Editing a minibinder against the molybdopterin synthase sulfur carrier subunit

The target was the molybdopterin synthase sulfur carrier subunit from Heyndrickxia.

Target sequence: MIKVMLFAQLREQVGEAEIKIDAFEGSVKDLLDYLLEKYSLLNIENLMIAVNEEFSPTDTVLQKGDVVALIPPVSGG

Starting binder sequence: SNESEKKIAKKRVKILKELVEESPSPYKEPMLYLVRIMERGIEKGMVPASLISGLGAIESLDPELVKRYKELIKNQ

Predicted complex (target, then binder):
């Protein structure tokens, strides 16, 4: 099982603060592709990604128990 | 230069952390998680990226907290 934490516009588009995915195999890039299709997400370019509290590249391979934070850019006011 | 940026960033994240720790927000825990991501990114030398991304995500959860943070760092 992996846990995906969602922030800002991703949290709003999905409607949840976190997602739990059983038996996921693949990289962060594969995870993003899966989420794009499942939730029909829009405008999710330029994400900052953290795996287990560390900023990580999209080719990072995910393992059981990983926590992935997806941090989109936000315009602050 | 890089060490100077890291020192300033660590001070700023400490201020942000203290505001989050005292916050009554129901989003306190996810904000603390974002602070830890920021701290680790800064330690690895990802200073502008860590500050911008983490602060933006926290602002989406509690814009008033970030407004107070910005006021505090203006007085430095």
């Amino acid at each position: 099982m992996i846990k995906v934490m969602l922030f800002a516009q991703l949290r709003e588009q999905v409607g949840e603060a976190e997602i739990k995915i059983d038996a996921f195999e693949g990289s962060v890039k594969d995870l993003l592709d899966y989420l794009l299709e499942k939730y029909s997400l829009l405008n999710i370019e330029n994400l900052m990604i953290a795996v287990n509290e560390e900023f990580s590249p999209t080719d990072t391979v995910l393992q059981k128990g990983d926590v992935v934070a997806l941090i989109p850019p936000v315009s602050g006011g | 230069s890089n060490e100077s940026e890291k020192k300033i960033a660590k001070k700023r994240v400490k201020i942000l952390k203290e505001l989050v720790e005292e916050s009554p927000s129901p989003y306190k825990e996810p904000m603390l998680y974002l602070v830890r991501i920021m701290e680790r990114g800064i330690e690895k030398g990802m200073v502008p990226a860590s500050l911008i991304s983490g602060l933006g995500a926290i602002e989406s959860l509690d814009p008033e907290l970030v407004k107070r943070y910005k006021e505090l760092i203006k007085n430095q």

All structures and binding outcomes described here were predicted by computation, and none came from an experiment.

Step 1. The starting binder, which served as the first template, received K44M and L61M, and the predicted outcome was a decline in binding. Binder K44 had formed a salt bridge with target E54, whereas methionine could only rest against that glutamate. At binder position 61, methionine touched target F7 just as leucine had. The lost charge pair was the more obvious suspect, although the edits were not tested separately.

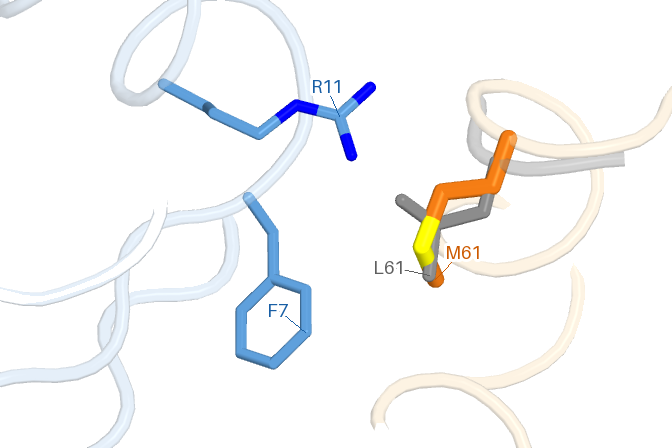
Binder edit L61M near target F7 and R11, with the old side chain in gray, the new one in orange and the target's residues in blue. Throughout, dashed lines are the polar contacts of just the one model drawn; a bond that most other predictions lack is treated as absent in the text.

Step 2. A57I with S60A made for a worse binder in the prediction. In the template's third helix, A57 lay against target F7, while S60 touched target A8 and hydrogen bonded to its backbone. The edited binder could not be placed reliably on the target. A branched isoleucine may have crowded the space beside the aromatic ring, and alanine had no hydroxyl to offer.

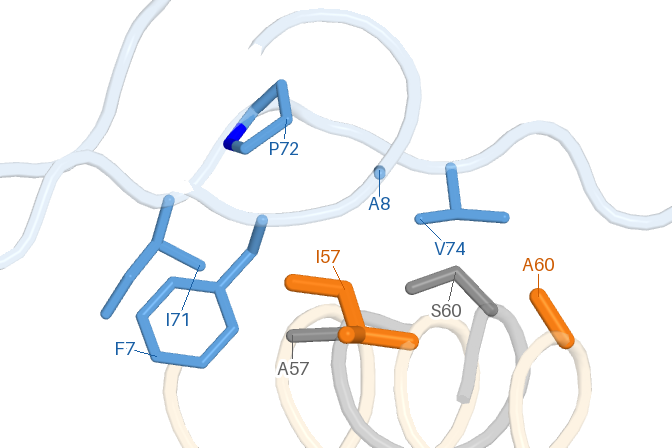
Binder edits A57I and S60A with target F7, A8, I71, P72 and V74.

Step 3. Binding was modelled for Y27F plus G41M, which hurt it badly. Binder Y27, in a loop, had only grazed target R11, and G41, in the second helix, had only grazed target F55. No dependable bound structure emerged, and such faint starting contacts did not explain so large a loss. One possibility was that methionine needed more room than the glycine site provided.

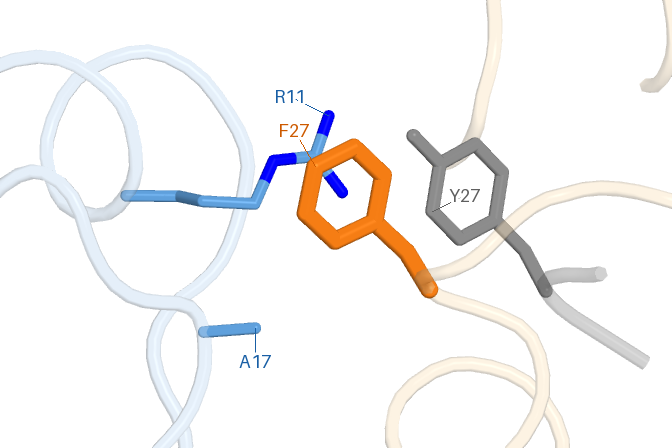
Binder edit Y27F with target R11 and A17.

Step 4. Versus the template, L34F with R40K was predicted to bind worse. Both second-helix positions kept their partners: F34 met target F7 and I71, and K40 preserved the salt bridge to target E53. Their surroundings changed, however. Binder S53 left target M48, A57 traded its contact with target F7 for a backbone hydrogen bond to target A8, and S60 lost its own bond to A8. Binder Y33 and M38 newly reached target V67 and F55, respectively. The larger ring at 34 may have altered how the third helix sat.

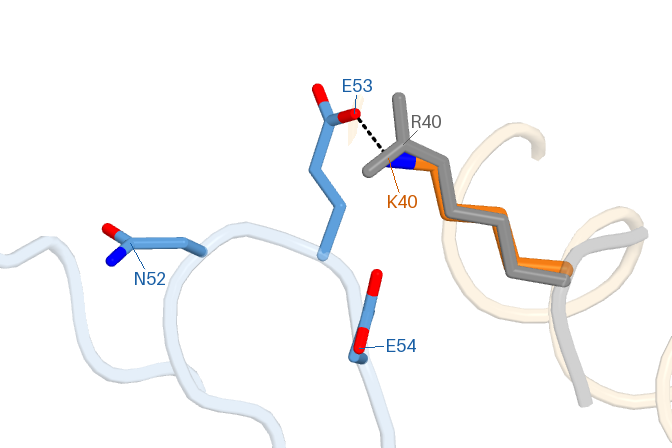
Binder edit R40K with target N52, E53 and E54.

Step 5. In this binder, Y27D with R40K boosted predicted binding. Where tyrosine had hardly reached target R11, the negatively charged D27 formed a salt bridge with it. Binder K40 paired with target E53 as arginine had, and Y33 gained a contact with target V67. The new charge pair was the likeliest source of the gain, though a contribution from the lysine could not be excluded. Both edits were carried into the new template.

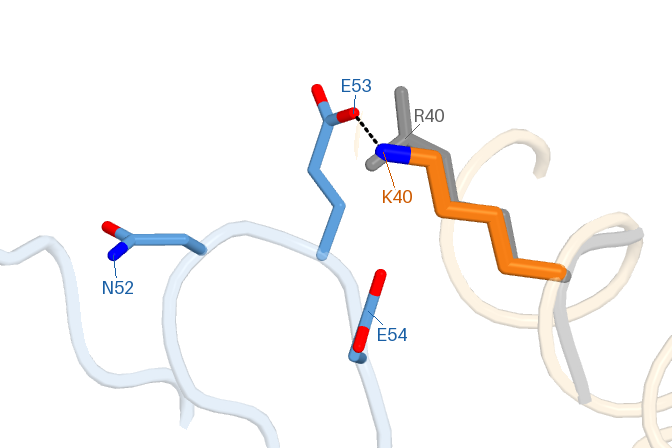
Binder edit R40K beside target residues N52, E53 and E54.

Step 6. The computed affinity with K44R and A49T roughly equalled that of the template. Arginine at 44 exchanged the salt bridge to target E54 for a hydrogen bond to the backbone of target F55. In the third helix, T49 settled against target M48, which alanine had only brushed. One polar contact may simply have substituted for another, and the template stayed as it was.

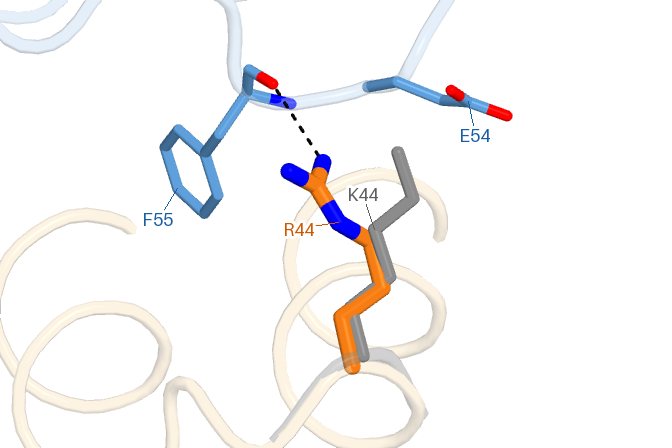
Binder edit K44R with target E54 and F55.

Step 7. The second helix received Y33F, R36L and I37E, and the predicted outcome was a steep decline. In the template, Y33 touched target M5, E53 and V67 and hydrogen bonded to the E53 backbone. Binder R36 formed a salt bridge with target E53, and I37 nestled among target A50, E53 and F55. The variant had no trustworthy placement. Removing a positive charge while introducing an acid into a partly nonpolar site beside target E53 was plausibly costly.

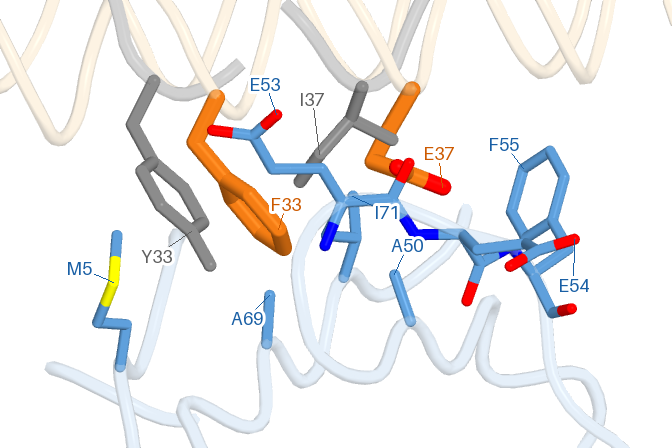
Binder edits Y33F and I37E with target residues including M5, A50, E53 and F55.

Step 8. Against the target, I37L with S53N made for an essentially unchanged binder in the prediction. Leucine kept the isoleucine's contacts with target A50, E53 and F55 and added E54, while N53 touched target M48 as serine had. Binder P30 also reached target F7, and Y33 hydrogen bonded to the backbones of target N52 and V67. These extra contacts brought no clear benefit, and neither edit was kept.

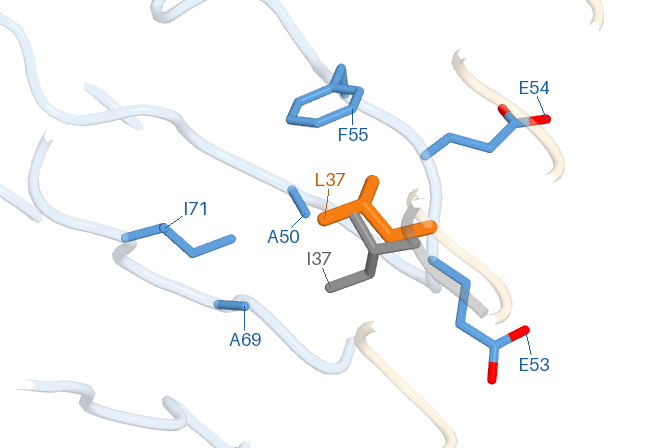
Binder edit I37L with target A50, E53, E54, F55, A69 and I71.

Step 9. Binding was computed for L34F, K40Y and S50L, which together hurt it severely. Binder L34 had sat against target F7 and I71, K40 had paired with target E53, and S50 had skimmed target F55. The modelling gave no convincing complex to compare with these. A lost salt bridge and added bulk at the interface were both reasonable explanations, but no single edit could be blamed.

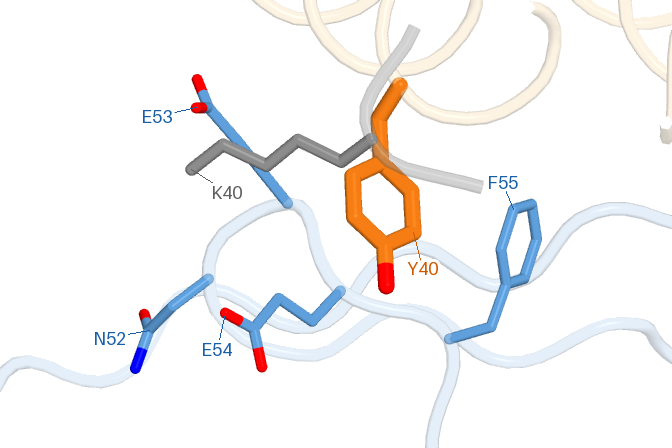
Binder edit K40Y with target N52, E53, E54 and F55.

Step 10. Compared with the template, R36Y with A57M was predicted to bind far worse. Tyrosine at 36 replaced the salt bridge to target E53 with a hydrogen bond. Alanine at 57 had faced target F7, but methionine lay against target M48 and F55, and the whole binder had shifted. Binder E29 took over target R11 from D27, and Y33 moved from target E53 toward F7 and A69. Together with step 2, this suggested that the original arrangement left little room at position 57.

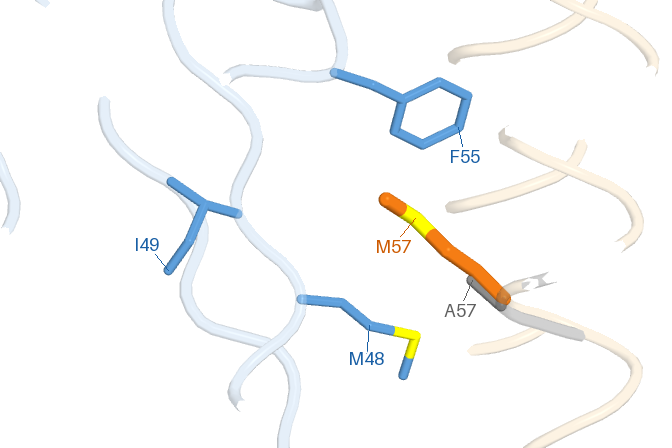
Binder edit A57M with target M48, I49 and F55, the old binder laid onto the new pose.

Step 11. The combination of A49T, S53T and L72E boosted predicted binding. Serine at 53 had touched only target M48, whereas threonine, with its extra methyl group, also reached target F55 and I71. Binder T49 remained at the fringe of target M48, and position 72, in the fourth helix, had no lasting target contact before or after. Better filling of the nonpolar patch by T53 was the most natural reading, though it was not isolated. All three edits entered the template.

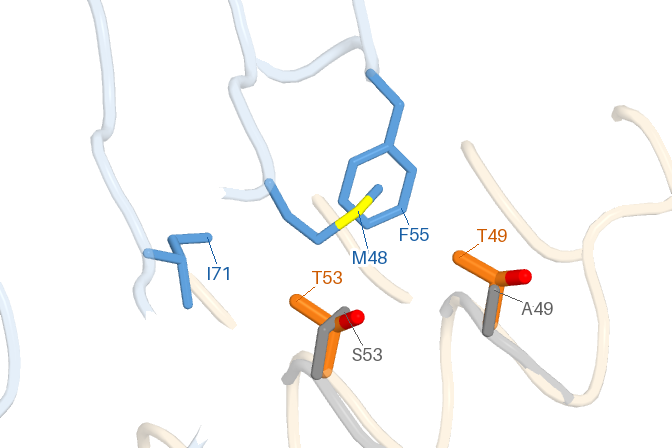
Binder edits S53T and A49T with target M48, F55 and I71.

Step 12. The predicted affinity with M46F and T49Y trailed that of the template. Binder F46, in a loop, leaned on target F55 as methionine had, and Y49 spread over target M48 and F55, where threonine had made little contact. Binder S50 also gained a contact with target F55, but T53 lost its own. The new rings may have crowded that surface and displaced a better-fitting contact.

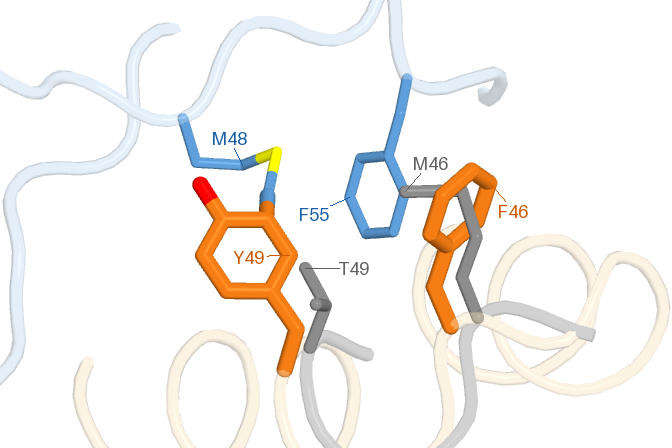
Binder edits T49Y and M46F with target M48 and F55.

Step 13. The binder received L34H, S50W and G56L, and the predicted outcome was a large decline. Binder L34 had covered target F7 and I71, while S50 and G56 lay just within reach of target F55 and V74, respectively. The variant's position on the target was too uncertain to read contacts from. Polar histidine probably suited the hydrophobic patch poorly, and the two much larger side chains may have obstructed the third helix's approach.

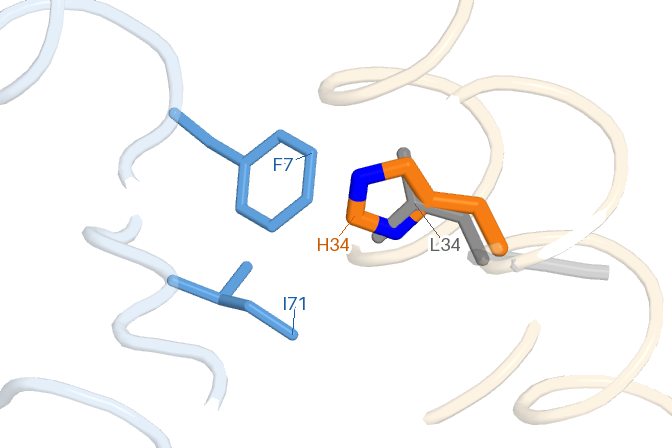
Binder edit L34H with target F7 and I71.

Step 14. D27R with R36Q made for a binder of lower predicted affinity. Arginine at 27 turned the salt bridge with target R11 into a close meeting of positive charges. Glutamine at 36 still touched target E53 but had no charge to pair with it. A new contact between binder I52 and target V74 apparently did not compensate for poorer electrostatics at both sites.

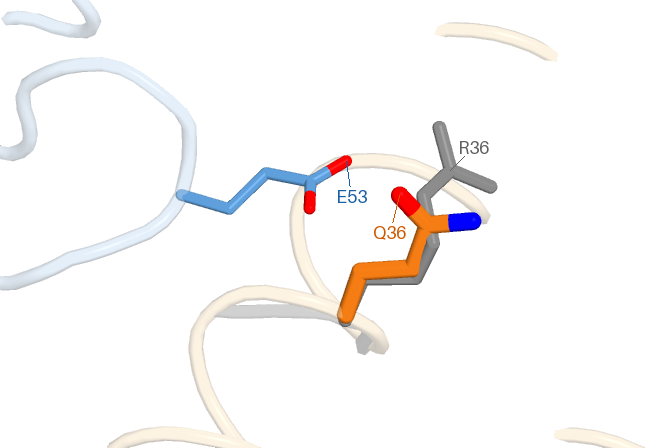
Binder edit R36Q with target E53.

Step 15. Binding was modelled for D27T plus K44F, which hurt it. Binder D27 and K44 had formed salt bridges with target R11 and E54, respectively, and their uncharged replacements scarcely met those partners. No repulsion was introduced this time, which suggested that the charge pairs had value of their own, although their shares could not be separated.

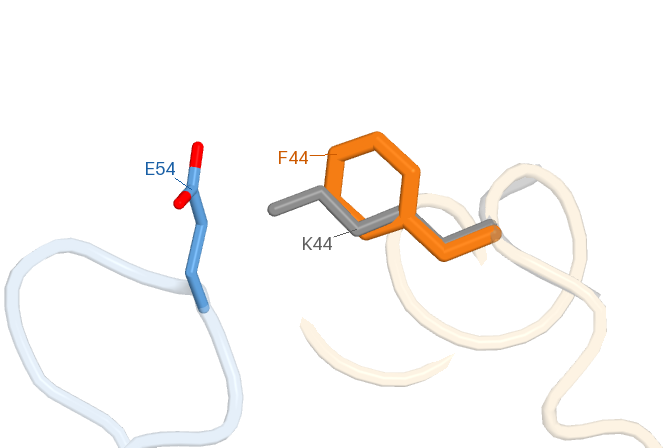
Binder edit K44F with target E54.

Step 16. Relative to the template, R36G with L61I was expected to bind worse. Glycine at 36 gave up the salt bridge and nearly all contact with target E53, and its flexibility may also have loosened the second helix. Binder L61 had touched target F7 and R11, while isoleucine reached only F7. Either edit could have contributed to the loss.

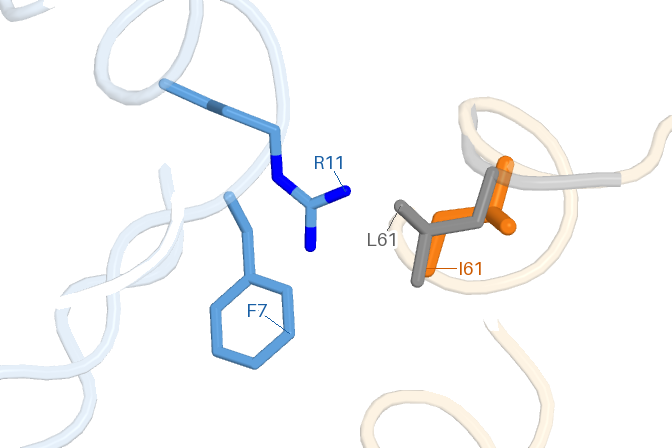
Binder edit L61I with target F7 and R11.

Step 17. In this binder, I37F with L61K reduced predicted binding. Phenylalanine at 37 retained target A50, E53 and F55 and added M48, but binder T53 lost touch with target F55. Lysine at 61 stayed against target F7 while bringing a positive charge close to target R11, whose salt bridge with binder D27 disappeared. Repulsion and crowding seemed to outweigh new contacts from binder P30 to target F7 and from Y33 to target N52.

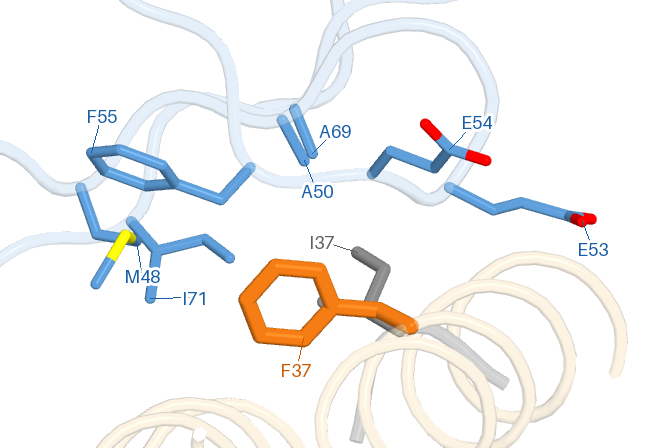
Binder edit I37F with target residues including M48, A50, E53 and F55.

Step 18. The computed affinity with G41S and S60F fell short of the template's. Serine at 41 made fuller contact with target F55 than glycine had, and F60 kept the old contact with target A8 while extending to E12. Binder T49 also closed in on target M48. Since contacts were only gained, they did not explain the result.

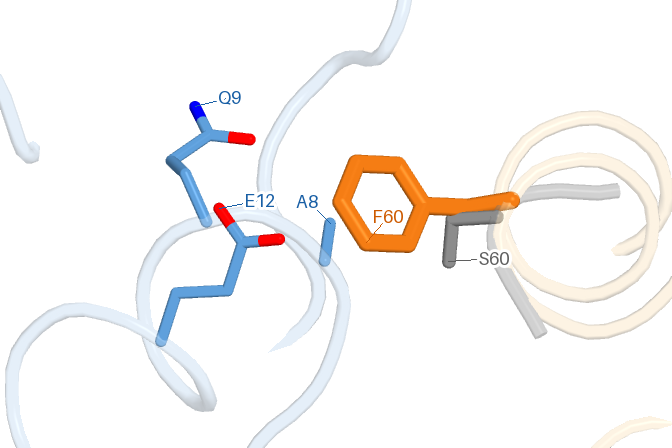
Binder edit S60F with target A8, Q9 and E12.

Step 19. The second helix received Y33T and K44R, and the predicted outcome was an improvement in binding. Threonine at 33 kept the contact with target M5 but gave up those with V67 and E53, including the backbone hydrogen bond. Binder R44 again exchanged the salt bridge to target E54 for a hydrogen bond to the F55 backbone. K44R had made little difference alongside A49T in step 6, which hinted at a role for Y33T, but the contacts did not show why. Both edits were kept.

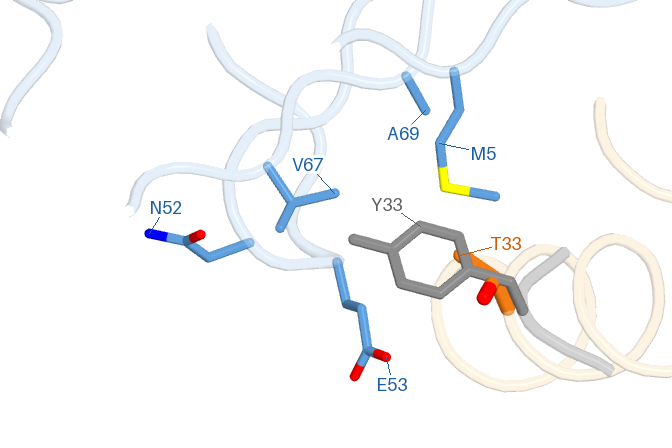
Binder edit Y33T with target M5, N52, E53, V67 and A69.

The best design overall came from step 19. It carried Y27D, Y33T, R40K, K44R, A49T, S53T and L72E, had a confidently modelled interface, and was predicted to bind far better than the starting binder.

Final binder sequence: SNESEKKIAKKRVKILKELVEESPSPDKEPMLTLVRIMEKGIERGMVPTSLITGLGAIESLDPELVKRYKEEIKNQ

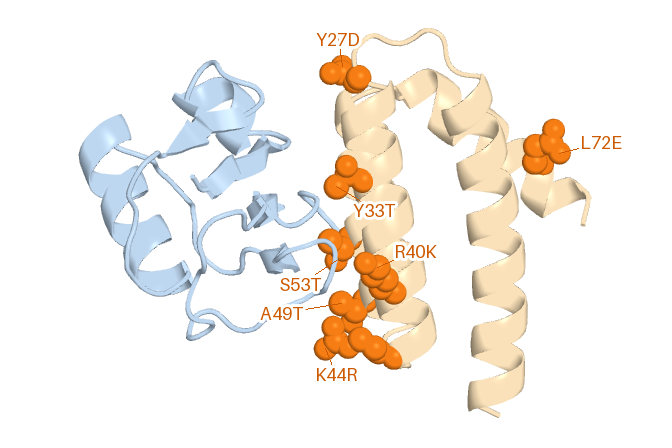
The whole final complex, with the target in pale blue, the binder in pale orange and the side chains that differ from the start as orange spheres.

For this target, the predictions favored modestly sized side chains over the hydrophobic surface, with complementary charges around it. Because edits always came in groups, the preferences at individual positions remained inferences. Binder L34 covered target F7 and I71, with P30 and L61 also meeting F7. Binder I37 lay over target A50 and F55, where leucine appeared tolerable too, and M46 added to the cover of F55. Threonine suited binder position 53, against target M48, F55 and I71, and was enough at 33, against target M5. Small residues were favored at binder 57 and 60, near target F7 and A8.

Among the polar contacts, the predictions favored an acid at binder 27 facing target R11, and basic residues at 36 and 40 facing target E53. Binder 44 did best as a long basic side chain, able to reach either target E54 or the F55 backbone.

The predictions went against designs that removed those charges, put a positive charge near target R11, or placed histidine at binder 34 or glutamate at 37. They also disfavored designs with aromatic rings at binder 34, 37, 46, 49 or 60, or with larger residues at 41, 50, 56 or 57. Extra bulk often added contacts while predicted binding fell, so a close fit and matched charges appeared to matter more than touching as much of the target as possible.